The target is a protein known simply as Secreted protein: MTARHSARCVEEAEEVVKELRAALEKAGITLPTLRIDPASLAREAPCPLVELGRCSVETARRLAAVLR

The starting binder is a nanobody, numbered sequentially along its chain: EVQLVESGGGLVQPGGSLRLSCAASGRTDGIFEMAWYRQAPGKGRELVAGIRDDGSTYYADSVKGRFTISRDNAKNTLYLQMNSLRPEDTAVYYCVAEKVPSENATLEEAAPTRYWGQGTLVTVSS

Predicted structure:
């Protein structure tokens, strides 16, 4: 049984998740379920996706404000 | 703290069935997903199946159509029904729960926290 995704794809996704979490923390924002999307990681696909997850309305408002 | 205890592993012939159970206890609020992983001898752990708090499920391609994940919310118990078992399904099966980070988490602890059970051995042998 071999990996369904290239090691590079998974490593890039892990790096992006860490980068995004760090950037959000600098803005005082936590996305509590931010991670690599496990459904995409479990199936045979070229690269996994990132799951941003669900957050509170307050968190979403703060995120919107930061992005302006 | 979340404690996870698996049961139901054992020896079965190819084509047979087993049902794994995982009882969750402790501070279970904030668990947003439960899943099964497995580790075959000499290999890394691999994701087998998961169920999210909204009831949606996902499966590894190697087990689709043969395994069914389910959860009894009233009993805080996760199940894995394994049918049409093959020798390549031989592994230690681990119950996993993912929980939102605590409000006091540091940067590294701001990621979801993953809790693991001790594992239950499934051996499929002709």

Every structure, gain, loss and tie described here is a computational estimate rather than a measurement.

What happens with A111I, at a CDR3 alanine that only grazes the target's Arg21? The design underperforms in silico, so the starting sequence remains the reference, the best design so far and the base for the next swap. The variant has no reliable bound pose, though a branched side chain may simply be too bulky here.

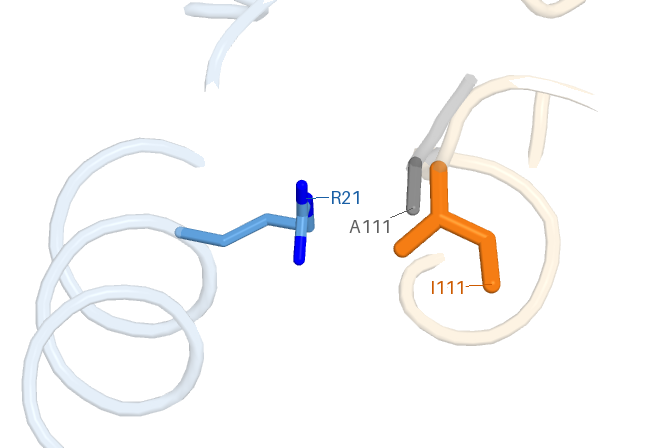
A111I beside the target's Arg21, with the old side chain in gray, the new one in orange and the target in blue. Throughout, dashed lines are the polar contacts of just the one model drawn; some don't hold up in repeat predictions, and the text doesn't count them.

How about V100A, which trims a CDR3 valine resting against the target's Pro32? This swap is predicted to be beneficial and becomes the reference. Ala100 still meets Pro32, while the binder's Glu103 gains contact with the target's Pro32 and Cys55, and its Glu46 forms a salt bridge with the target's Arg4. The smaller side chain may let the loop settle closer.

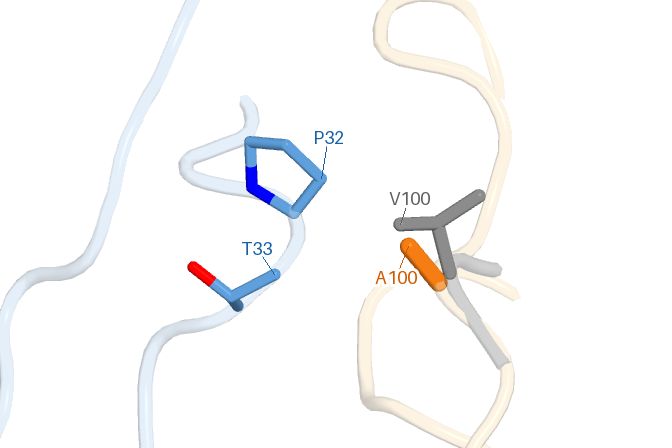
V100A with the target's Pro32 and Thr33.

What does F32R do in CDR1, where Phe32 lies against the target's Thr33 and Arg35? It underperforms the reference by a wide margin in silico. No dependable pose emerges, but trading an aromatic ring for a positive charge beside Arg35 plausibly costs packing and adds repulsion.

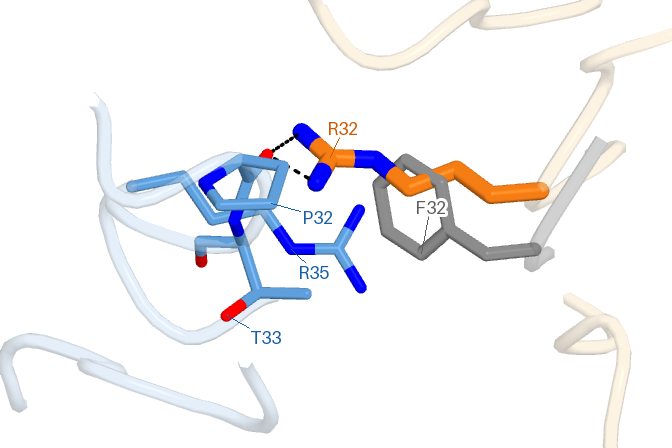
F32R with the target's Pro32, Thr33 and Arg35.

In the reference, the binder's Ala111 now sits against the target's Arg21, so how does A111Y fare? It is predicted to be strongly deleterious. Tyr111 still touches Arg21, but the binder's Ala110 loses its contact with that residue, Ala100 leaves the target's Pro32, and the Glu46 salt bridge disappears. As with isoleucine, extra bulk seems to disturb how the loop sits.

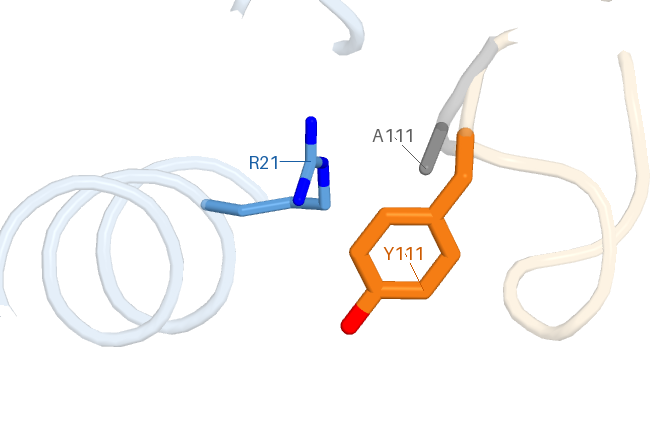
A111Y next to the target's Arg21.

What about P112E, at the neighboring CDR3 proline that leans on the target's Thr33? This design falls far below the reference in silico, and its placement on the target is uncertain. Proline restricts the backbone and offers a compact nonpolar surface, and a flexible, charged glutamate probably replaces neither function.

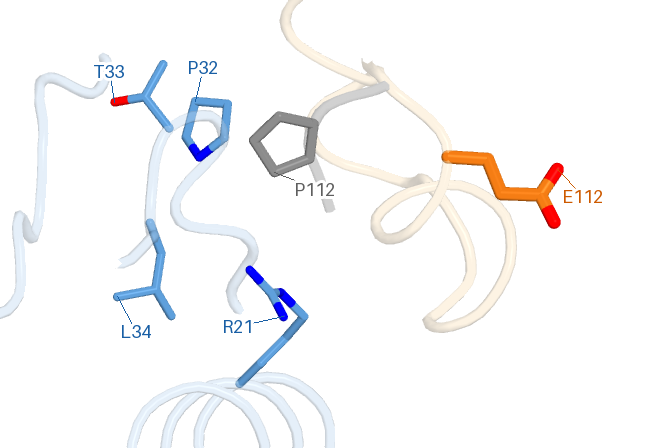
P112E laid onto the earlier design's pose, with the target's Arg21, Pro32, Thr33 and Leu34.

How does F32I do, keeping a hydrophobic residue where the binder's Phe32 meets the target's Thr33 and Arg35? The swap is predicted to be highly deleterious. There is no trustworthy pose to inspect, but hydrophobicity alone appears insufficient. A short, branched isoleucine may be unable to cover the surface that a flat ring does.

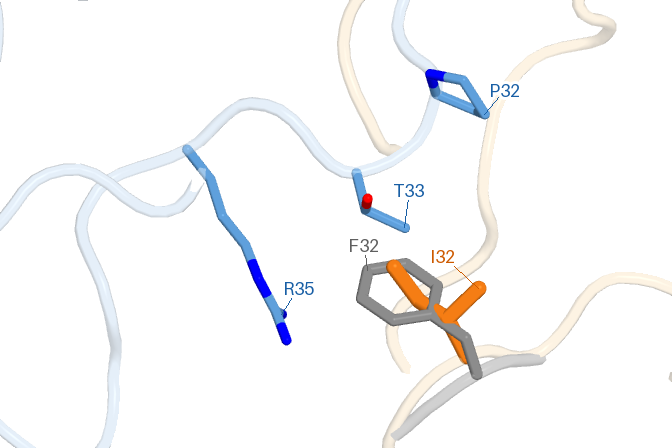
F32I with the target's Pro32, Thr33 and Arg35.

What comes of A105D, which puts a charge on a CDR3 position that just brushes the target's Thr30? The prediction is neutral, and the reference keeps its alanine. Asp105 makes the same marginal contact, suggesting that it lies at the edge of the interface. The binder's Glu46 and Ala110 lose their respective contacts with the target's Arg4 and Arg21, so those may count for little.

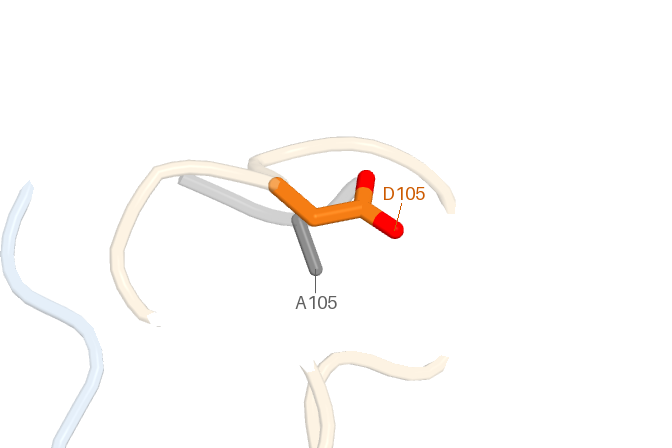
A105D, with no target residue close enough to be drawn.

In CDR2, Tyr58 rests on the target's helical Pro38 and Ala39, so what does Y58R bring? It underperforms badly in silico and yields no convincing pose. Those small nonpolar residues likely suit an aromatic ring much better than a charged side chain that prefers water.

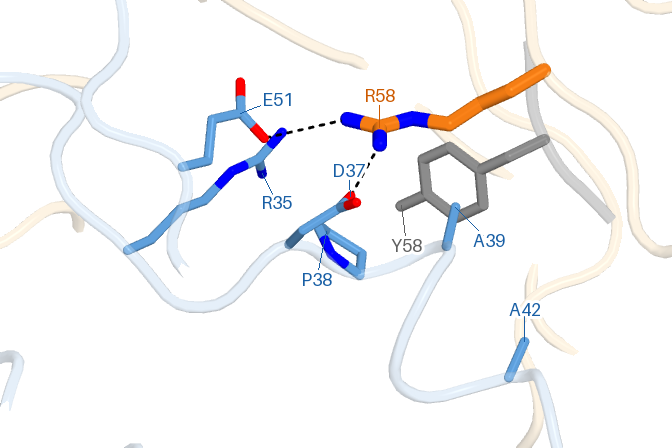
Y58R with the target's Arg35, Asp37, Pro38, Ala39, Ala42 and Glu51.

What is the effect of A110Y, which enlarges another CDR3 alanine touching the target's Arg21? It is predicted to be deleterious. Tyr110 keeps that contact and also reaches the target's Glu25 and Thr30, so the contacts do not explain the decline. Touching more of the target does not automatically improve a design.

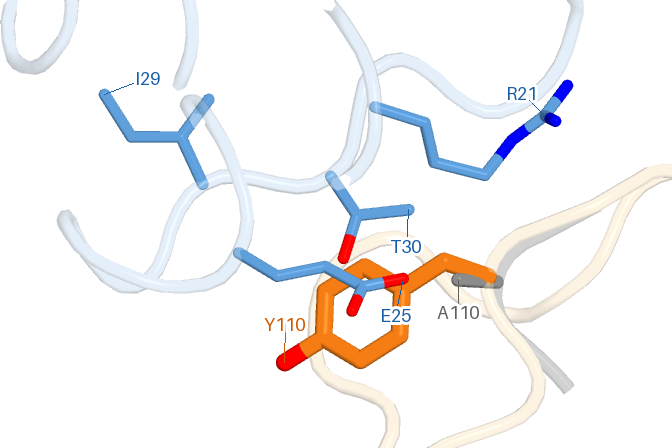
A110Y with the target's Arg21, Glu25, Ile29 and Thr30.

And P101A, at a CDR3 proline that lies against the target's Pro32? This design outperforms the reference in silico and replaces it, carrying V100A/P101A forward. Ala101 retains the packing and adds a backbone-to-backbone hydrogen bond with Pro32. Unlike proline, alanine has an amide hydrogen to donate and a less constrained backbone, either of which could explain the new bond and the gain.

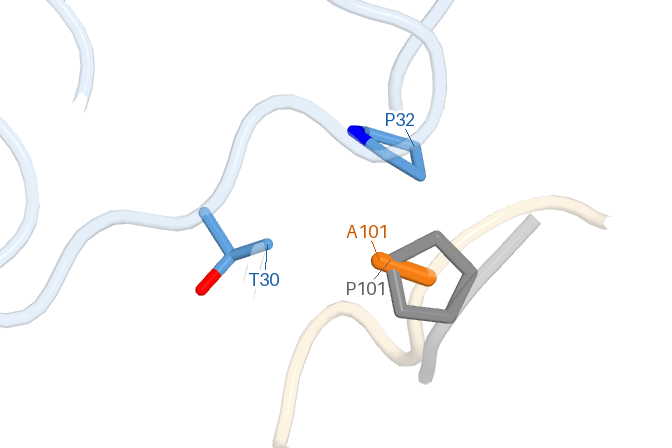
P101A with the target's Thr30 and Pro32.

The binder's Glu103 now contacts the target's Pro32, Cys55 and Ser56, with hydrogen bonds to Ser56, its backbone and Thr59. What happens when E103D shortens this CDR3 side chain? The swap is predicted to be deleterious. Asp103 only skims the target's Thr30, Pro32, Ser56 and Thr59, and the hydrogen bonds are gone. Since the charge is unchanged, lost reach is the likely cause.

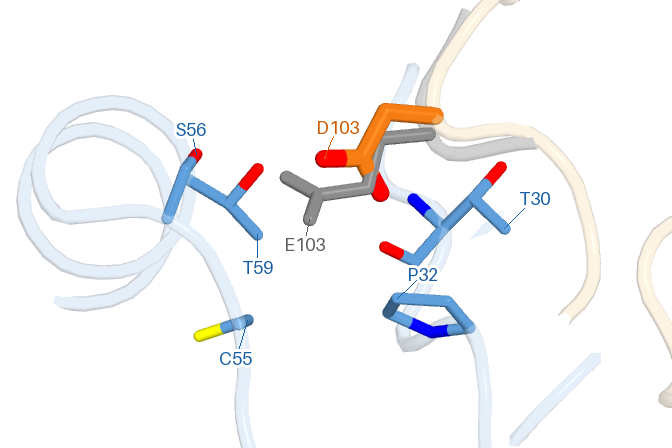
E103D with the target's Thr30, Pro32, Cys55, Ser56 and Thr59.

How does R52K fare, given that Arg52 in CDR2 forms salt bridges with the target's Asp37 and Glu51 while sitting near its like-charged Arg35? It comes out about level in silico, and the reference keeps arginine. Lys52 remains near Arg35 and pairs with Glu51, but no longer with Asp37. A positive charge that reaches Glu51 may be enough.

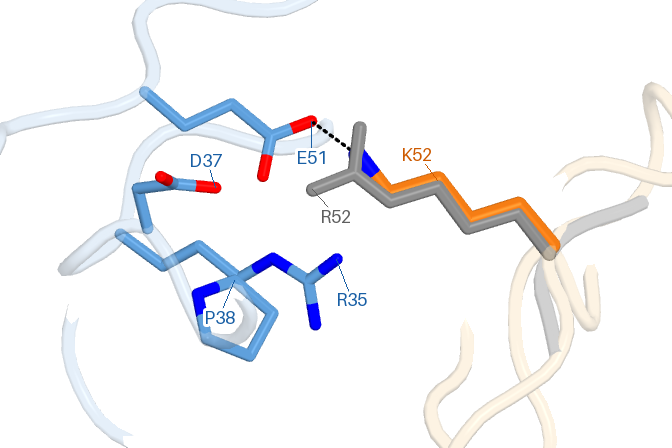
R52K with the target's Arg35, Asp37, Pro38 and Glu51.

What about E33L, at a CDR1 glutamate that forms a salt bridge with the target's Arg35? The design heavily underperforms the reference in silico. Leu33 makes only glancing contact with the target's Arg35 and Pro38. Removing the acid probably leaves Arg35 less well compensated, especially with the binder's own Arg52 close by.

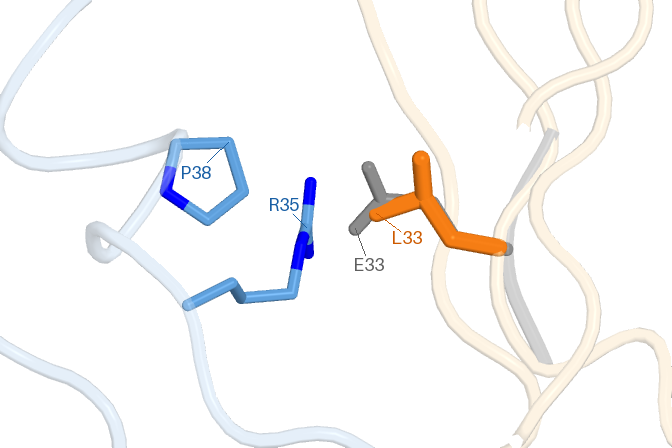
E33L with the target's Arg35 and Pro38.

What does F32M do to the spot where the binder's Phe32 covers the target's Thr33 and Arg35? It is predicted to be deleterious, though the drop is smaller than those seen with arginine and isoleucine. Met32 preserves these contacts, and the binder's Tyr58 picks up the target's Ala42. A long, flexible nonpolar chain seems to be only a partial substitute for the ring.

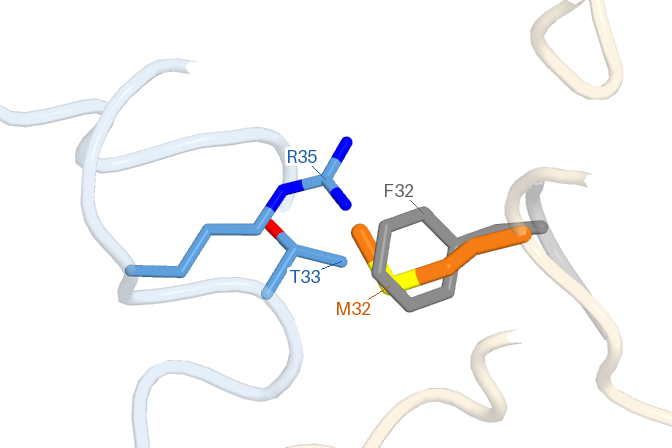
F32M with the target's Thr33 and Arg35.

How does E103T perform, offering a hydroxyl where the binder's Glu103 hydrogen bonds to the target's Ser56 and Thr59 and touches its Pro32 and Cys55? It underperforms in silico. Thr103 rests against the target's Thr30 instead and makes none of the old hydrogen bonds. Like aspartate, it is probably too short to span the gap.

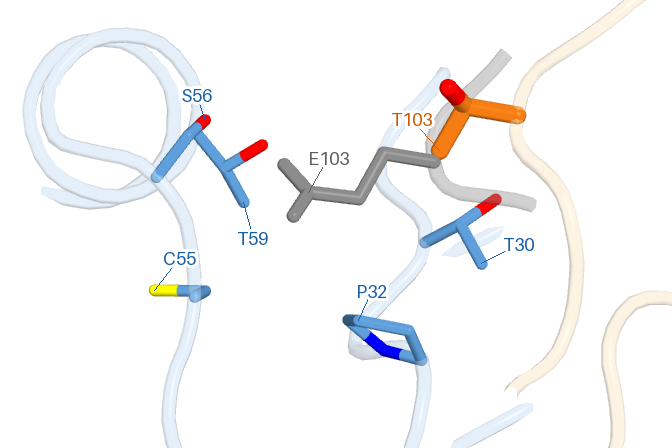
E103T with the target's Thr30, Pro32, Cys55, Ser56 and Thr59.

What happens with E33D, which shortens the CDR1 acid paired with the target's Arg35? The swap is predicted to be beneficial and joins the reference. Asp33 keeps the salt bridge and also packs against Arg35. Taken with the leucine result, this suggests that the negative charge matters and that the shorter side chain presents it more snugly.

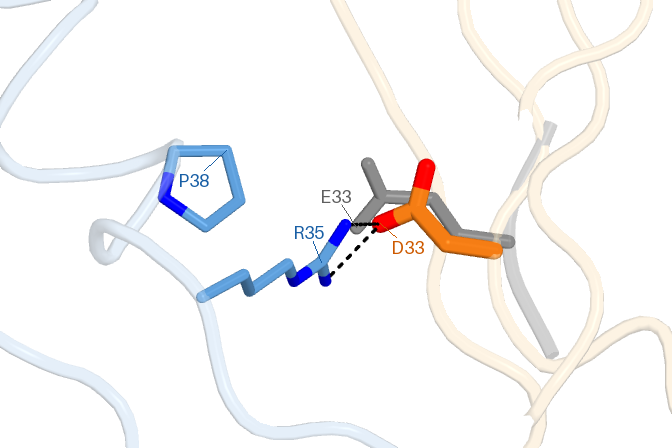
E33D with the target's Arg35 and Pro38.

The best design overall is E33D/V100A/P101A, which far outperforms the starting nanobody in silico and has a confidently predicted interface.

Its sequence is: EVQLVESGGGLVQPGGSLRLSCAASGRTDGIFDMAWYRQAPGKGRELVAGIRDDGSTYYADSVKGRFTISRDNAKNTLYLQMNSLRPEDTAVYYCVAEKAASENATLEEAAPTRYWGQGTLVTVSS

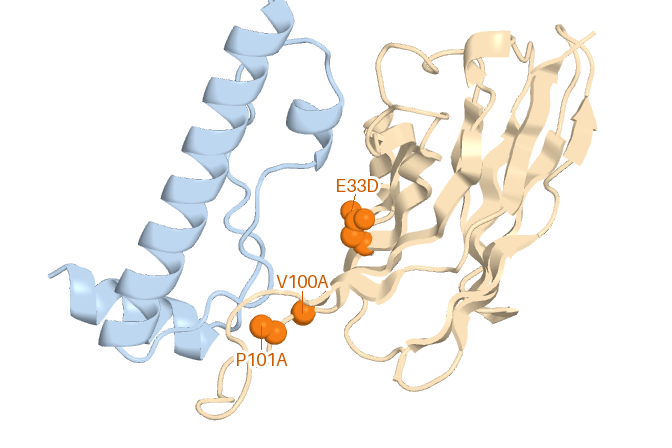
The whole final complex, with the target in pale blue, the binder in pale orange and the side chains of E33D/V100A/P101A as orange spheres.

So what does this target want from a binder? Around the target's Arg35, the predictions favor an aromatic ring together with negative charge: phenylalanine at binder position 32 and an acid at 33, preferably aspartate. Nearby, either arginine or lysine at binder position 52 can pair with the target's Glu51, while the binder's Tyr58 gives the target's Pro38 and Ala39 a ring to rest against. The modelled interface also pairs the binder's Glu98 with Arg35 and its Asp53 with the target's Arg54, and sets framework residues Leu47 and Asp61 against the target's stretch from Pro38 to Glu44, although none of these binder positions was varied.

In CDR3, the predictions favor small side chains and a backbone that can meet the target directly. Alanines at 100 and 101 fit against the target's Pro32, and alanines at 110 and 111 against its Arg21. Binder position 103 does best with the reach of glutamate toward the target's Ser56 and Thr59, and position 112 with proline against the target's Thr33.

The swaps to avoid, on these predictions, are those that add bulk at binder positions 110 or 111, remove the ring at 32, put a charge at 58 or 112, take the acid from 33, or shorten 103. The same glutamate-to-aspartate swap is favored at 33 and disfavored at 103, so a side chain's length has to suit its target partner just as its chemistry does.